Target, an odorant binding protein from Ditrysia: MTRQQLKNSGKLMKKSCMPKNDVTEDDVGQIEQGKFLENRNVMCYIACIYTMTQVVKNNKLSYDAVIKQVDVMFPAEMRDAVKAAATYCKDVAKKYKDLCEASYWTAKCMYDFDAVNFVFP

Starting binder, a 113-residue nanobody (VHH): QVQLQESGGGLVQAGGSLRLSCAASGNTSSIRTMGWYRQAPGKEREFVAAINDKGGTPYADSVKGRFTISRDNAKNTVYLQMNSLKPEDTAVYYCASLSLGYWGQGTQVTVSS

Co-folded model of the target and the binder:
Amino acid sequence: MTRQQLKNSGKLMKKSCMPKNDVTEDDVGQIEQGKFLENRNVMCYIACIYTMTQVVKNNKLSYDAVIKQVDVMFPAEMRDAVKAAATYCKDVAKKYKDLCEASYWTAKCMYDFDAVNFVFP
Amino acid sequence: QVQLQESGGGLVQAGGSLRLSCAASGNTSSIRTMGWYRQAPGKEREFVAAINDKGGTPYADSVKGRFTISRDNAKNTVYLQMNSLKPEDTAVYYCASLSLGYWGQGTQVTVSS
Repeated sequence: MTRQQLKNSGKLMKKSCMPKNDVTEDDVGQIEQGKFLENRNVMCYIACIYTMTQVVKNNKLSYDAVIKQVDVMFPAEMRDAVKAAATYCKDVAKKYKDLCEASYWTAKCMYDFDAVNFVFP
Repeated sequence: QVQLQESGGGLVQAGGSLRLSCAASGNTSSIRTMGWYRQAPGKEREFVAAINDKGGTPYADSVKGRFTISRDNAKNTVYLQMNSLKPEDTAVYYCASLSLGYWGQGTQVTVSS
């Protein structure tokens, strides 16, 4: 995808996941800039986005699916950086049985590793 | 613009060690995450290790525990210490600036059995 196509796809996912998880723009609108509220609805919003991007398998984040989806979704120039962040954070989800918590802490880990290449709707 | 130059490759026996260096020059103030990739003949380029500006170091499973990435920001240089080398580690090793998309020209590492 191009950067614009990635942003457009994100807007559609956001419109679906916000009402489903009872979150406002104030709650989730700055996740890409590092505003990670420790609120369960926000965590489940993040899980909703990951589910829509097909990186959740059997109700768990899949590292292999993340790596495959980076090649599908991201511009070629971002792929190596995003994959490096995913690799750094690959074991974060294993600490949590709950998908919402696993998704939240994985996304935050990826932001903390490389904020410049962190994209989230 | 950034230029990346690898050095330290060579021929080494299995079980041996090498230290690769990657010197960055040019407008280096924008460099954040640096990485090492490798490509064996007939294979796709694969990730080896990276280091961000906070010391975070992801490794490929195939090298974890044997390779160590580090950086010296004063010298604008990234290092790859490669220990317990195996014939499967034979490849051209490339340095990259992951956030900027710059690549070095590569250095050959050959591990003899």

The target site comprised helical residues Glu77, Asp80, Ala81, Ala84, Thr87, Tyr88, Lys90, Asp91, Asp112 and Phe113, with loop residues Asp114, Val116 and Asn117. Numbering is sequential along each chain and follows no antibody scheme. All structures and binding effects described here were computed, and none was measured.

The starting nanobody reached the site through all three CDRs and its framework, where Tyr37 rested on target Asp80 and Asp61 formed a salt bridge with target Lys90. Each design was built from, and compared with, the best sequence so far, called the template.

## Design 1

G56E, T57I and L98I together were predicted to leave binding essentially unchanged. In CDR2, Glu56 lay against target Tyr88 and Phe113, which glycine had only grazed, while residue 57 remained marginal. In CDR3, Ile98 kept leucine's contacts with target Asp80 and Ala81, consistent with their equal size and similar hydrophobicity. The starting sequence remained the template.

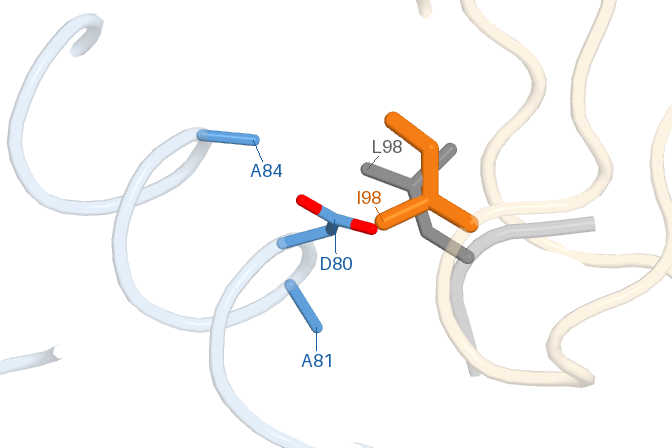
L98I beside target Asp80, Ala81 and Ala84, with the old side chain gray, the new one orange and target residues blue. Only one of the repeated predictions is pictured each time, with dashes for its possible hydrogen bonds; the text goes by what most predictions agree on, which may be fewer bonds.

## Design 2

Y59F with L98M was predicted to diminish binding sharply. Binder Tyr59, in CDR2, had only brushed target Thr87, whereas Leu98 had rested on the target helix. The variant could not be placed reliably on the target, so the lost hydroxyl and the more flexible methionine could not be assessed separately.

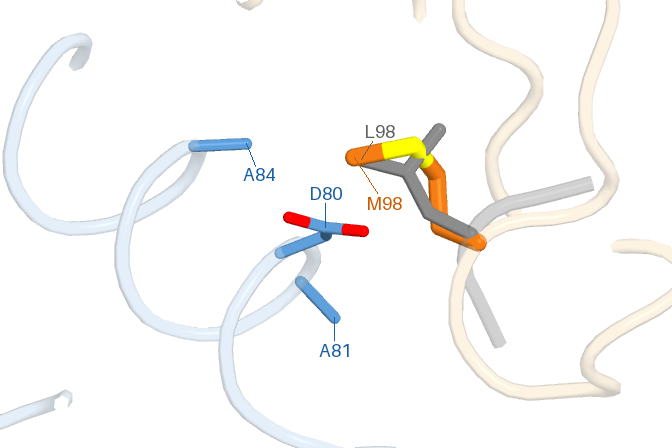
L98M near target Asp80, Ala81 and Ala84.

## Design 3

The predicted effect of P58V and Y59W was strongly negative. Binder Pro58 had sat among target Ala84, Thr87, Tyr88 and Phe113. A branched valine there and a larger ring next door may have distorted this part of CDR2, although no dependable model of the complex emerged.

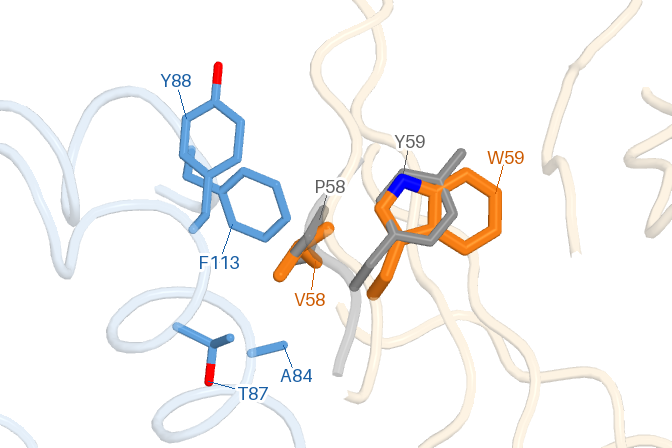
P58V and Y59W with target Ala84, Thr87, Tyr88 and Phe113.

## Design 4

G56I and L100S were expected to hurt binding severely, and the binding mode became uncertain. Binder Gly56 had made only slight contact with the target, and CDR3 Leu100 no steady contact. These contacts did not explain the result, although isoleucine, which branches close to the backbone, might have strained CDR2.

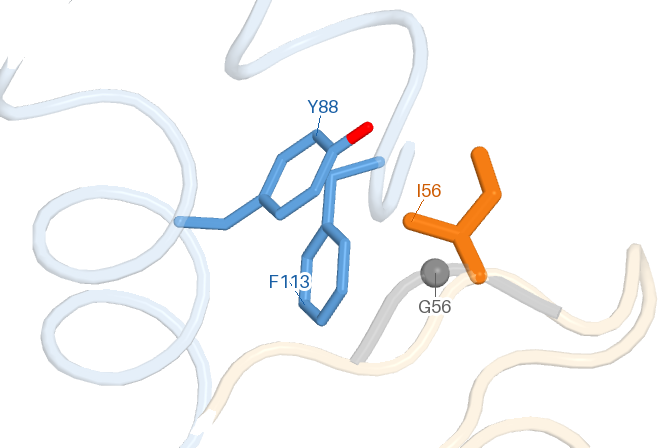
G56I beside target Tyr88 and Phe113.

## Design 5

For Y59R with L98S, the predicted effect was large and negative. Serine removed most of the hydrocarbon that binder Leu98 had laid against target Asp80 and Ala81, while arginine added charge near target Thr87. Either could have contributed, and no trustworthy pose was available to distinguish them.

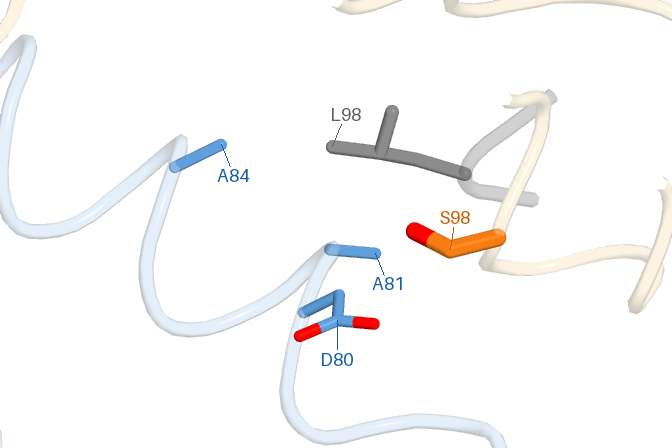
L98S, overlaid on the template pose, with target Asp80, Ala81 and Ala84.

## Design 6

N52L and T57I were predicted to diminish binding greatly, leaving no well-defined complex. In CDR2, Asn52 had both contacted target Phe113 and hydrogen-bonded to its backbone, a bond that a leucine side chain cannot make. Because T57I had been tolerated in design 1, N52L was the likelier cause.

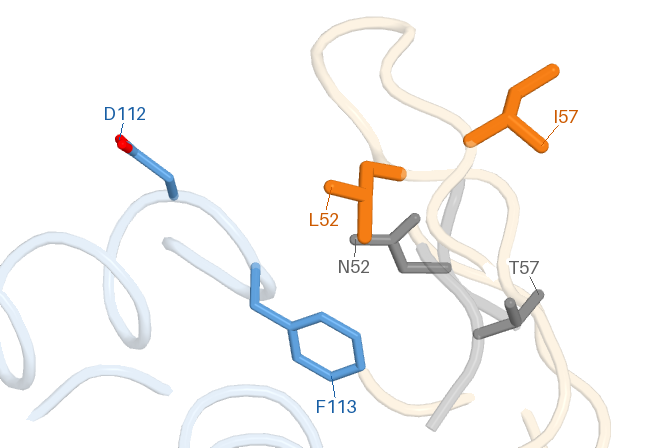
N52L and T57I with target Asp112 and Phe113.

## Design 7

Combining T33K with L98V was expected to hurt binding substantially. Thr33, in CDR1, had leaned on target Phe113. Lysine may have been awkward in that space, and valine had less reach toward target Asp80 and Ala81 than leucine, but the pose was too uncertain to confirm either explanation.

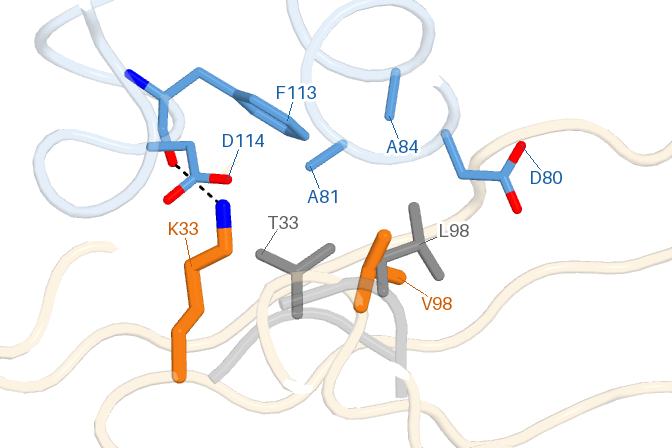
L98V and T33K with target Asp80, Ala81, Ala84, Phe113 and Asp114.

## Design 8

G56S, P58E and L98P had a strongly negative predicted effect, with no reliable placement of the nanobody. Glutamate introduced charge where binder Pro58 had occupied a largely nonpolar patch, and proline constrained CDR3 where Leu98 had met the target helix. Both were plausible liabilities, and the role of Ser56 was unresolved.

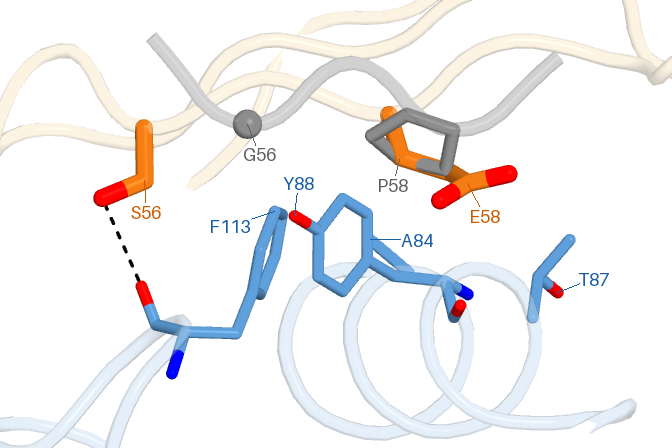
P58E and G56S with target Ala84, Thr87, Tyr88 and Phe113.

## Design 9

T33S, K54R and P58G were predicted to diminish binding markedly. The substitutions at binder positions 33 and 58 both removed carbon surface that had met target Phe113, and glycine probably loosened CDR2. Lys54 had hydrogen-bonded to the backbone of target Asp112; without a credible pose, it was unclear whether arginine could do the same.

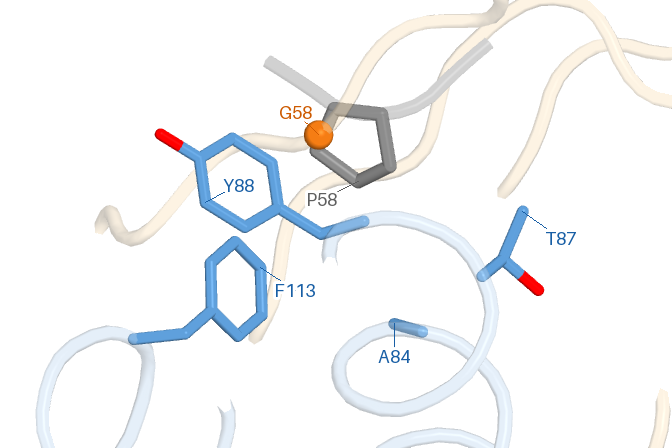
P58G with target Ala84, Thr87, Tyr88 and Phe113.

## Design 10

T57N with P58T was expected to hurt binding, though less severely. Binder Thr58 retained contact with target Tyr88 but lost proline's contacts with Ala84, Thr87 and Phe113, while Asn57 stayed peripheral. Binder Lys54 also lost its hydrogen bond. Framework Arg45 gained a salt bridge with target Asp80, but binder Lys64 approached the like-charged target Lys90, suggesting a shifted and less complementary fit.

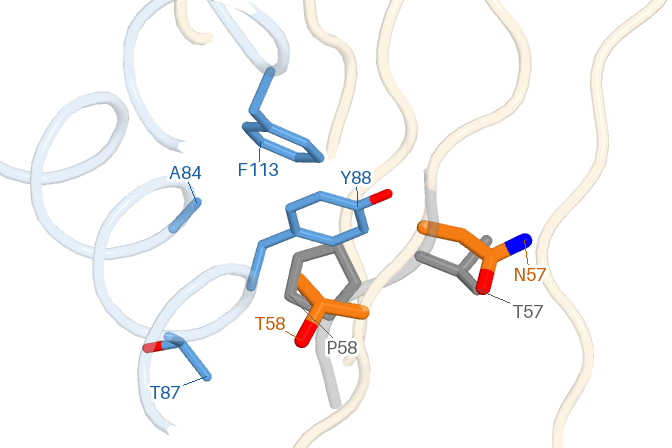
P58T and T57N with target Ala84, Thr87, Tyr88 and Phe113.

## Design 11

The predicted effect of T33S and G56K was negative. Binder Lys56 settled against target Tyr88 and Phe113, and Ser99 gained a hydrogen bond to target Asn117. Binder Ser33, however, lacking threonine's methyl group, no longer held a steady contact with the target. That loss may have contributed, although it was not tested alone.

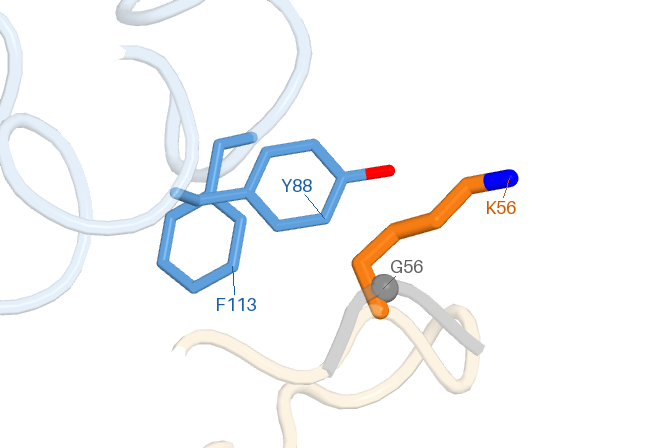
G56K beside target Tyr88 and Phe113.

## Design 12

N52Y, G56N and L98Y were expected to hurt binding badly, and the complex was poorly defined. Large rings replaced binder Asn52 and Leu98, both already in direct contact with the target. Crowding and loss of the hydrogen bond to target Phe113 were possible causes, while the effect of Asn56 remained unknown.

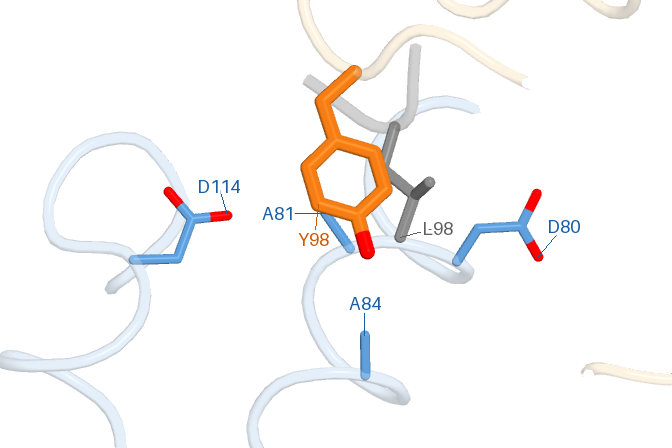
L98Y, overlaid on the template pose, with target Asp80, Ala81, Ala84 and Asp114.

## Design 13

K54H with G56V was predicted to diminish binding steeply, and no convincing pose was obtained. Histidine may have been too short to reach the backbone of target Asp112 as binder Lys54 had. Valine also repeated the branching of design 4 at position 56. The starting sequence still served as the template.

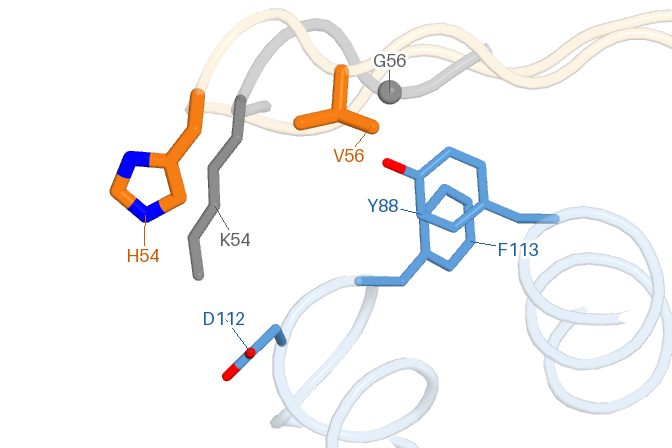
G56V and K54H with target Tyr88, Asp112 and Phe113.

## Design 14

G56K with S99H was predicted to boost binding. Binder Lys56 again covered target Tyr88 and Phe113. In CDR3, where Ser99 had only skimmed target Asn117, His99 hydrogen-bonded to it and lay against target Asp114, although binder Thr33 lost contact with Phe113. Since design 11 also carried G56K, the histidine's longer polar reach was a plausible source of the gain. This design became the template.

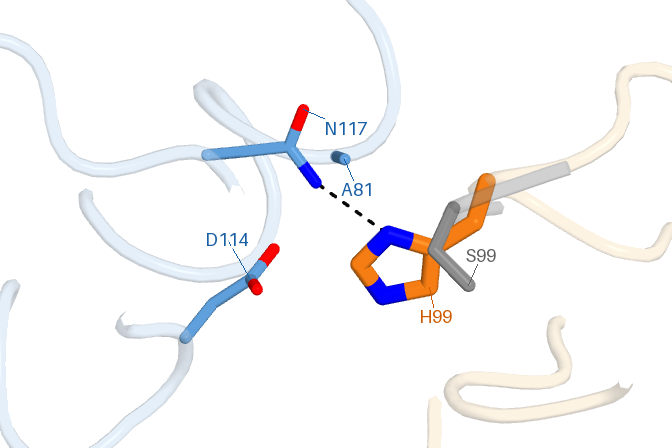
S99H with target Ala81, Asp114 and Asn117.

## Design 15

R32K, P58A and L100N had a positive predicted effect. Binder positions 32 and 100 made no steady target contact before or after, and Ala58 kept only Thr87 and Tyr88 of proline's target partners. Binder Thr33 regained target Phe113 and His99 reached target Val116, while Lys54 lost its hydrogen bond. The smaller alanine may have let the loops settle differently, but no substitution was isolated. All three entered the template.

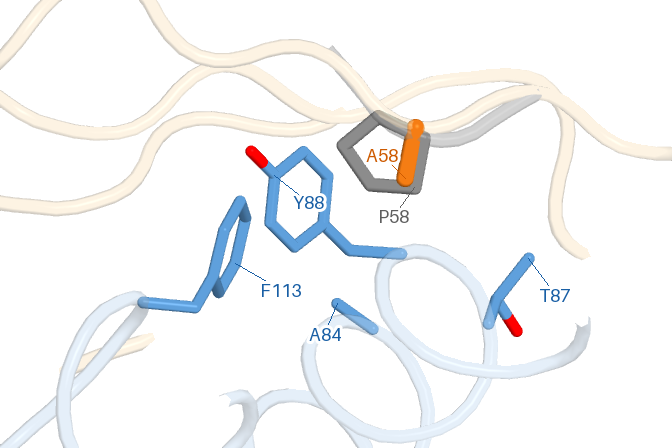
P58A with target Ala84, Thr87, Tyr88 and Phe113.

## Design 16

T33L, K56Y and Y59H were expected to help binding. Binder Leu33 extended beyond threonine's contact with target Phe113 to reach Ala81 and Asp114. Tyr56 kept lysine's partners, target Tyr88 and Phe113, now offering ring-to-ring contact, while His59 remained at the edge of target Thr87. Framework Phe47 also gained contact with target Ala84. Broader nonpolar packing probably underlay the improvement, and all three substitutions were carried forward.

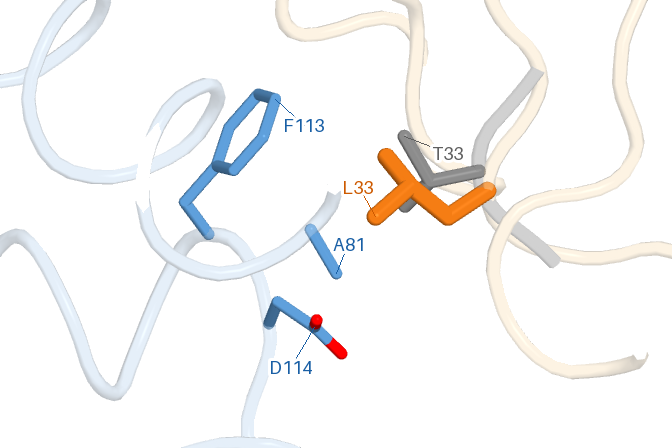
T33L with target Ala81, Phe113 and Asp114.

## Design 17

Y56W with A58T was predicted to make little difference to binding. Binder Trp56 added contact with target Asp112, and Lys54 recovered its hydrogen bond to that residue's backbone. Binder Thr58 hydrogen-bonded to the backbone of target Tyr88 but gave up Thr87. The added contacts brought no clear advantage, and the template was retained.

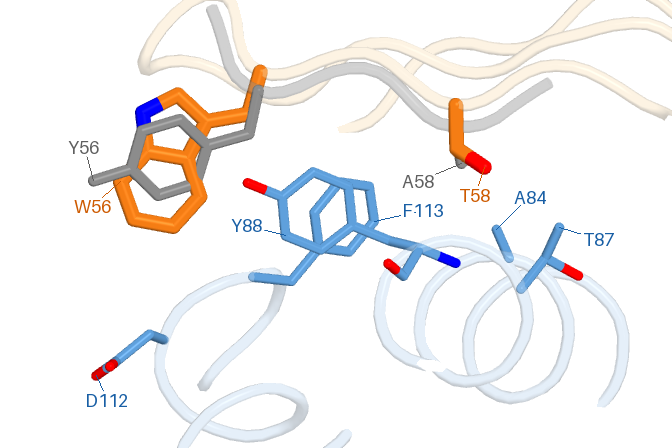
A58T and Y56W with target Ala84, Thr87, Tyr88, Asp112 and Phe113.

## Design 18

The predicted effect of N52F, L98Y and H99K was severely negative, and the nanobody had no reliable pose. Phenylalanine could not supply binder Asn52's hydrogen bond, and tyrosine added bulk at position 98. Lysine replaced His99, which in the template hydrogen-bonded to target Asp114 and touched Val116. Any of these could have contributed, and none was kept.

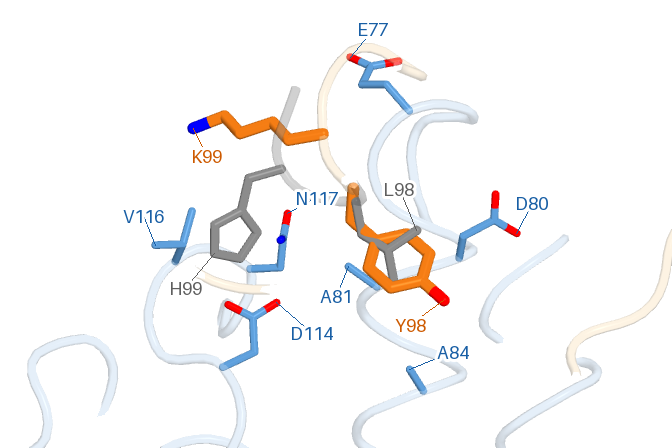
L98Y and H99K, overlaid on the template pose, with target Glu77, Asp80, Ala81, Ala84, Asp114, Val116 and Asn117.

## Final design and site preferences

Design 16 was the best overall, with a confidently modelled interface and much better predicted binding than the start. It carried R32K, T33L, G56Y, P58A, Y59H, S99H and L100N.

Final sequence: QVQLQESGGGLVQAGGSLRLSCAASGNTSSIKLMGWYRQAPGKEREFVAAINDKGYTAHADSVKGRFTISRDNAKNTVYLQMNSLKPEDTAVYYCASLHNGYWGQGTQVTVSS

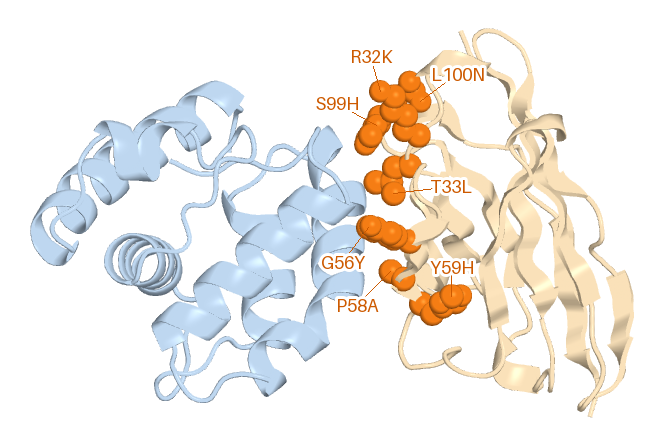
The final complex, with the target pale blue, the binder pale orange and side chains that differ from the start as orange spheres.

The predictions favored close packing around target Tyr88 and Phe113, supplied by a medium aliphatic residue at binder position 33, an aromatic at 56 and a small residue at 58. They also favored Asn52 for its hydrogen bond to the Phe113 backbone, leucine or isoleucine at 98 against target Asp80 and Ala81, and histidine at 99 against target Asp114 and Val116.

The unchanged framework completed the interface: Tyr37 rested on target Asp80 and Phe47 on Ala84 and Thr87, while Arg45 and Asp61 formed salt bridges with target Asp80 and Lys90, respectively. The hydrogen bond from binder Lys54 appeared dispensable, although both designs replacing that lysine fared poorly.

Because substitutions were always combined, the features to avoid were inferred from patterns. The predictions disfavored designs with leucine or an aromatic at binder position 52, serine or lysine at 33, valine or isoleucine at 56, glycine, valine or glutamate at 58, and any tested replacement for Leu98 other than isoleucine.